# Side-chain swaps in a minibinder against an Mth938-like protein

The site on this Mth938-like domain-containing protein from Betaproteobacteria posed a mixed chemical problem. Nonpolar side chains lay among acidic and basic ones across helices, strands and loops, so a binder had to cover greasy surface while accommodating nearby charges.

Target sequence: MKLQSDPHSGAHTITGYGDGYVEINQIAYSHAVLLRSDGEILAWPVASFDDLASAHFADMAILKPELILIGTGKRQRFPRPELLKTLIDAKIGFEVMDSQAACRTYNILVGEGRQVLLALIVEAP

Starting minibinder, 67 residues: GPLFADMTFDFDFLTEEQAEIYRQYFLERKERIANDFSSPEHKEEARQRFAARAKSAEEYLERKRQQ

All structures and outcomes below were predicted by a model, and none was tested in an experiment. Each candidate carried one swap in the binder and was compared with the running best.

## Phenylalanine 9 to tryptophan

Predicted affinity fell with this swap. In the starting binder, loop residue Phe9 had packed against target Phe78. The larger indole may have been hard to accommodate, but the candidate could not be placed reliably enough to tell.

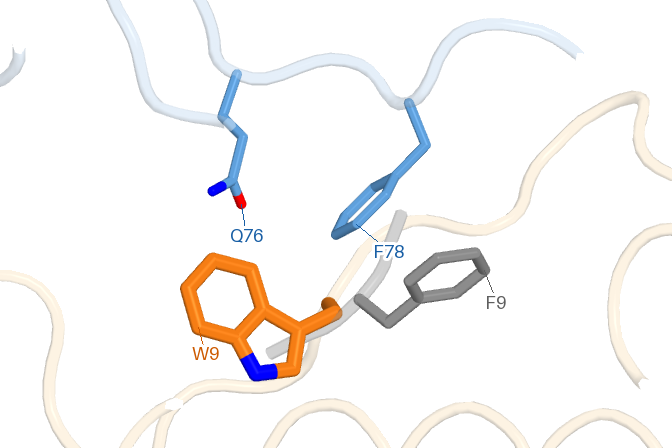
Phenylalanine 9 (gray) to tryptophan (orange), with target Gln76 and Phe78 in blue. Each close-up shows one of several predicted models, with close polar atoms joined by dashes; some don't hold up in repeat predictions, and the text doesn't count them.

## Glutamine 18 to tyrosine

The tyrosine candidate scored far below the starting design. Gln18, in the binder's first helix, had rested against target Pro81 and Glu82 and hydrogen-bonded to the latter. No dependable binding geometry emerged with tyrosine, whose bulky, rigid ring perhaps fitted this spot poorly.

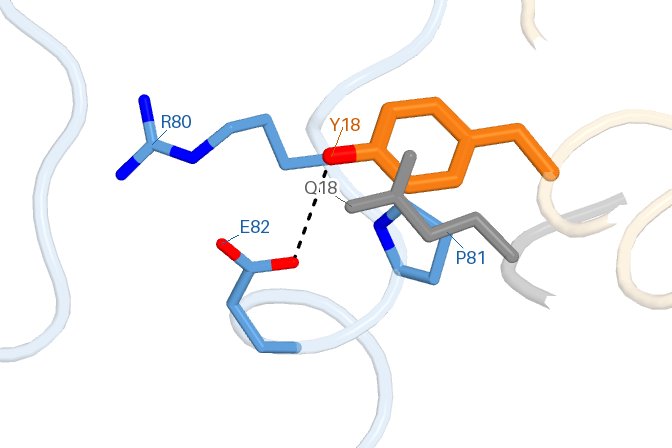
Glutamine 18 to tyrosine, beside target Arg80, Pro81 and Glu82.

## Arginine 49 to aspartate

This swap was predicted to destabilize the complex severely. From the binder's second helix, Arg49 had formed a salt bridge with target Glu95. The new arrangement was uncertain, but reversing the charge plausibly turned an attraction into a repulsion.

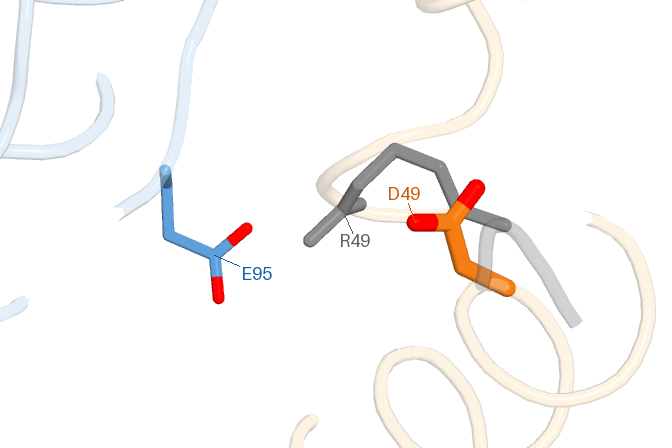
Arginine 49 to aspartate, with target Glu95.

## Aspartate 10 to phenylalanine

With phenylalanine here, predicted affinity was lower. Binder loop residue Asp10 had paired with target Arg75 in a salt bridge, which a neutral ring cannot make. That loss was a possible cause, although the model did not settle on how this candidate sat.

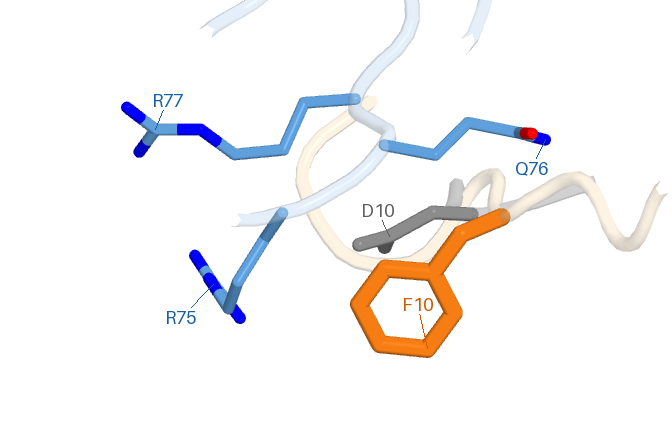
Aspartate 10 to phenylalanine, near target Arg75, Gln76 and Arg77.

## Glutamate 28 to glutamine

Predicted affinity was essentially unchanged, and the starting design remained the running best. Glu28, in the binder's first helix, had made a salt bridge with target Lys91, whereas glutamine found no lasting partner. The bridge apparently added little, as is common for ion pairs that compete with water.

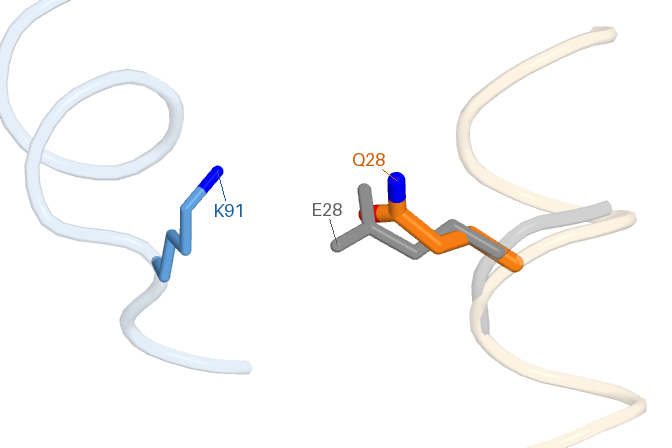
Glutamate 28 to glutamine, with target Lys91.

## Phenylalanine 9 to valine

Predicted affinity rose, and this candidate became the running best. Binder Val9 still packed against target Phe78. Elsewhere, binder Phe4 lost contact with target Met97, as did binder Tyr22 with target Phe94, so the contacts alone did not explain the gain. Together with the tryptophan result, it suggested that a compact nonpolar side chain suited this loop position.

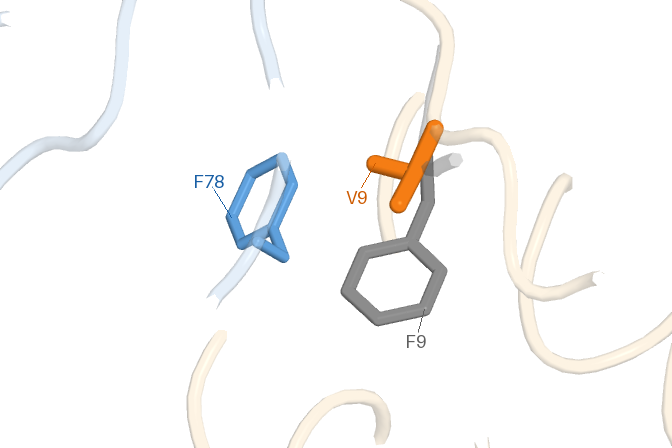
Phenylalanine 9 to valine, beside target Phe78.

## Aspartate 6 to leucine

The swap sharply lowered predicted affinity and was dropped. In the running best, binder Asp6 had hydrogen-bonded through its backbone to target Gln76. Leucine has the same backbone groups, so aspartate may have helped by shaping the loop. Without a trustworthy model of the new complex, this remained conjecture.

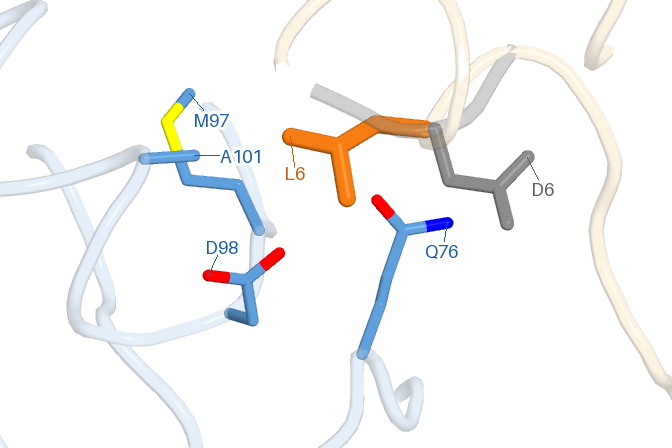
Aspartate 6 to leucine, with the variant overlaid on the earlier design's pose near target Gln76, Met97, Asp98 and Ala101.

## Phenylalanine 4 to proline

Proline was predicted to stabilize the complex and was carried forward with Val9. Binder Phe4 had lain against target Thr105, while Pro4 made no persistent contact. Farther along the binder, Arg29 traded packing on target Gly93 for a hydrogen bond to the backbone of target Lys91. Binder Ile33 now met target Gly93, and binder Phe37 reached target Ile108. Proline restricts backbone motion, so the benefit may have come indirectly, through a stiffer loop or a shift in seating.

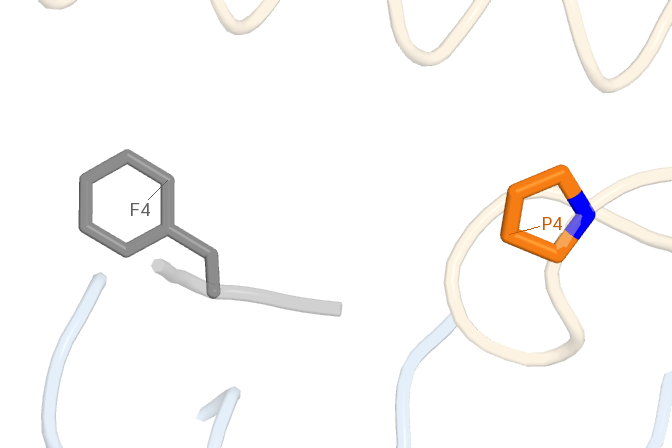
Phenylalanine 4 to proline, with the old binder overlaid on the new pose and no target residue near enough to draw.

## Phenylalanine 37 to histidine

This candidate scored far below the running best. From a binder loop, Phe37 had covered Thr105, Ile108 and Leu109 on a target helix. His37 held none of them steadily, and binder Ile33 and Asp36 also lost packing, although binder Tyr22 regained target Phe94. The smaller, more polar ring was probably a poor match for this largely nonpolar patch.

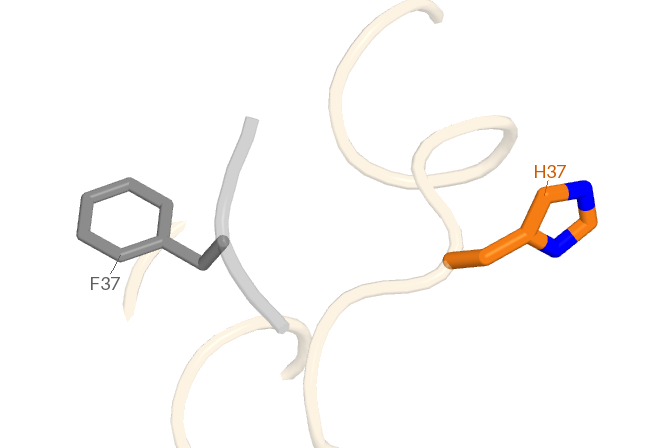
Phenylalanine 37 to histidine, with the old binder superimposed on the new pose and no target residue within drawing range.

## Aspartate 36 to leucine

Predicted affinity was higher with leucine, which joined Pro4 and Val9 in the running best. At the end of the binder's first helix, Asp36 had touched target Leu67 while holding its negative charge close to target Glu66. Leu36 packed against target Glu66, Leu67 and Arg114 and kept the backbone hydrogen bond to Arg114. Replacing repulsion with nonpolar contact was the likely benefit. In addition, binder Tyr22 picked up target Phe94, and binder Ser38 gained a hydrogen bond to target Glu112.

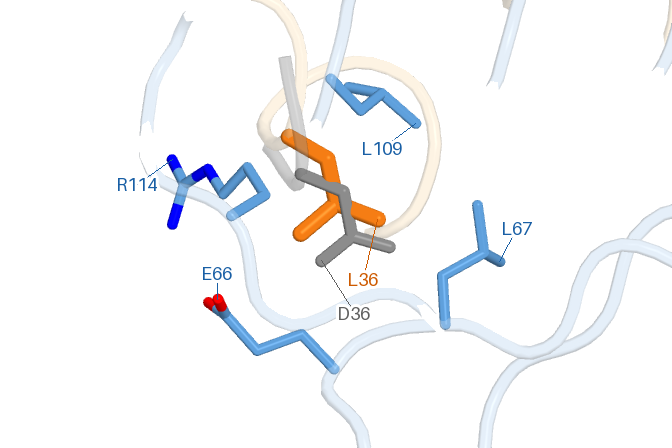
Aspartate 36 to leucine, among target Glu66, Leu67, Leu109 and Arg114.

## Leucine 14 to phenylalanine

The phenylalanine candidate scored above the running best and replaced it. Binder loop residue Leu14 had touched only target Arg80, whereas Phe14 lay along Phe78, Pro79 and Arg80. The broad aromatic face probably helped by covering more of this target loop.

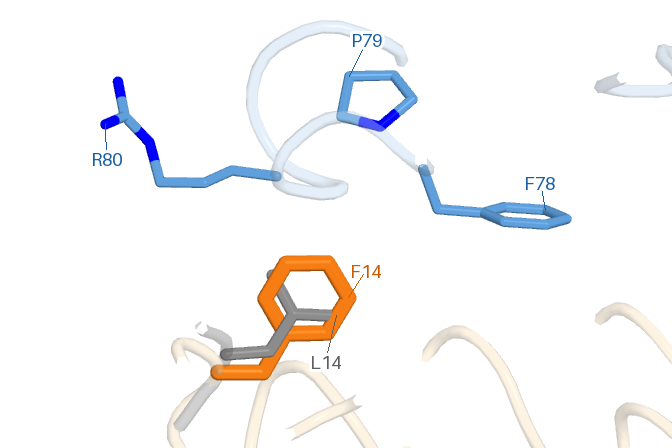
Leucine 14 to phenylalanine, alongside target Phe78, Pro79 and Arg80.

## Phenylalanine 37 to tyrosine

Tyrosine left predicted affinity about level, so Phe37 stayed. Binder Tyr37 kept target Thr105 and Leu109, lost Ile108 and hydrogen-bonded to Glu95. Meanwhile, binder Ile33 gained packing on target Leu67 and Glu95, but binder Arg53 lost its salt bridge to that glutamate. The gains and losses seemed to cancel.

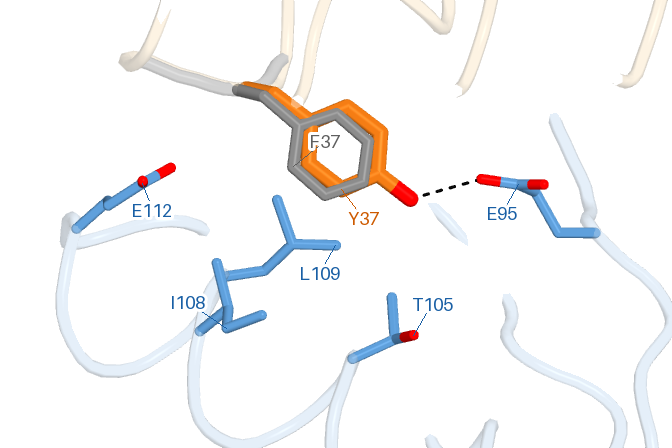
Phenylalanine 37 to tyrosine, with target Glu95, Thr105, Ile108, Leu109 and Glu112.

## Glutamine 18 to isoleucine

This swap was predicted to destabilize the complex. Binder Ile18 still touched target Pro81 but gave up both the packing and the hydrogen bond with Glu82. Among other shifts, binder Phe14 lost target Pro79 and binder Tyr22 lost target Leu84. As with tyrosine, the result suggested that the position favored a slender, flexible side chain with a polar tip.

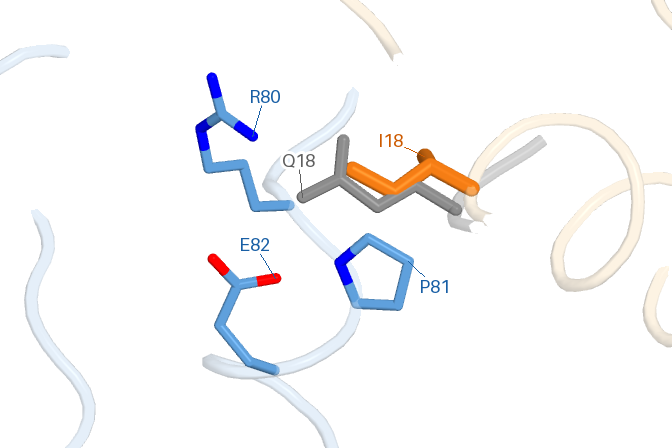
Glutamine 18 to isoleucine, near target Arg80, Pro81 and Glu82.

## Glutamine 18 to glutamate

The glutamate candidate scored on a par with the running best, which kept Gln18. Binder Glu18 retained target Pro81 and formed a salt bridge with target Arg80, which also gained a hydrogen bond with the backbone of binder Phe13. However, the new carboxylate sat near target Glu82, and repulsion in place of the former hydrogen bond may have offset those gains.

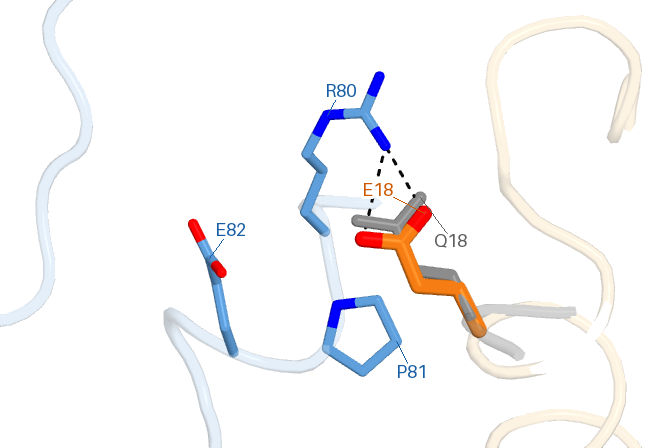
Glutamine 18 to glutamate, with target Arg80, Pro81 and Glu82.

## Alanine 5 to methionine

Predicted affinity hardly moved, and the swap was not kept. Binder loop residue Ala5 had touched target Met97. Met5 extended that contact to target Ala101, and binder Ile33 gained packing on target Glu95. The cost of ordering a long, flexible side chain may have consumed any benefit.

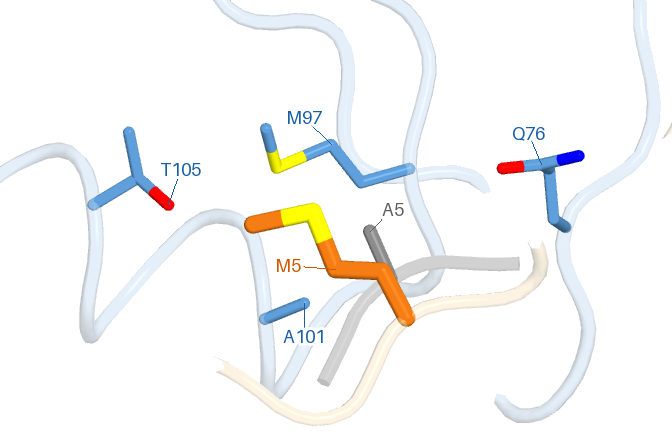
Alanine 5 to methionine, near target Gln76, Met97, Ala101 and Thr105.

## Leucine 3 to valine

The valine candidate scored about the same as the running best, so Leu3 remained. Near the binder's amino terminus, Leu3 had leaned on target Ile108, while the shorter Val3 had no stable contact. That packing evidently contributed little.

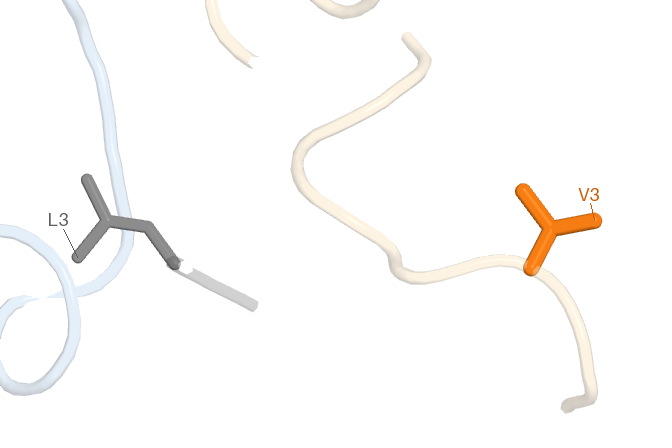
Leucine 3 to valine, with the old binder laid over the new pose and no target residue close enough to show.

## Phenylalanine 37 to isoleucine

Predicted affinity fell with isoleucine, and the running best stood. Where binder Phe37 had packed on target Thr105, Ile108 and Leu109, Ile37 only grazed Leu109 and Glu112. Binder Asn35 lost its backbone hydrogen bond to target Arg114, although binder Ser39 gained one to target Glu112 and binder Ile33 reached target Leu67. Hydrophobicity alone appeared insufficient here, since the variants together pointed to a large, mostly nonpolar ring.

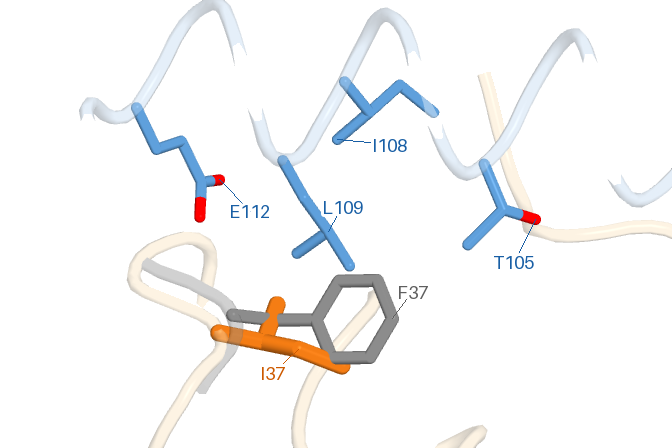
Phenylalanine 37 to isoleucine, with target Thr105, Ile108, Leu109 and Glu112.

## The best design and what the target favored

The overall best combined phenylalanine 4 to proline, phenylalanine 9 to valine, leucine 14 to phenylalanine and aspartate 36 to leucine. Its predicted affinity was far higher than the starting design's, and its interface was modelled with confidence.

Final sequence: GPLPADMTVDFDFFTEEQAEIYRQYFLERKERIANLFSSPEHKEEARQRFAARAKSAEEYLERKRQQ

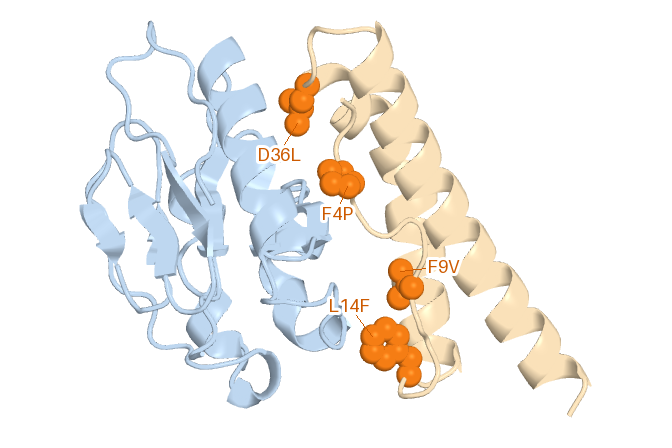
The whole final complex, with the target in pale blue, the binder in pale orange and the side chains that differ from the start as orange spheres.

Along the target stretch from Phe78 to Glu82, the predictions favored a compact nonpolar residue at binder position 9, an aromatic ring at 14, and glutamine or glutamate at 18. Binder Ile21, Tyr22 and Phe26 also packed there, and binder Tyr25 met target Phe94, though none of these was varied.

Across the rest of the site, they favored phenylalanine or tyrosine at binder position 37 against target Thr105 and Leu109, and leucine at 36 beside target Glu66 and Leu67. Target Glu95 appeared to call for positive charge, supplied by binder Arg49 and the unvaried Arg53. In the binder's opening loop, Pro4, Asp6 and Asp10 were each preferred to the alternative examined, even though Pro4 and Asp10 had no steady target contact in the final model. Binder positions 3, 5 and 28 tolerated their swaps.

The predictions argued against bulky rings at binder positions 9 and 18, isoleucine at 18, histidine or isoleucine at 37, aspartate at 36 or 49, and greasy replacements for the aspartates at 6 and 10.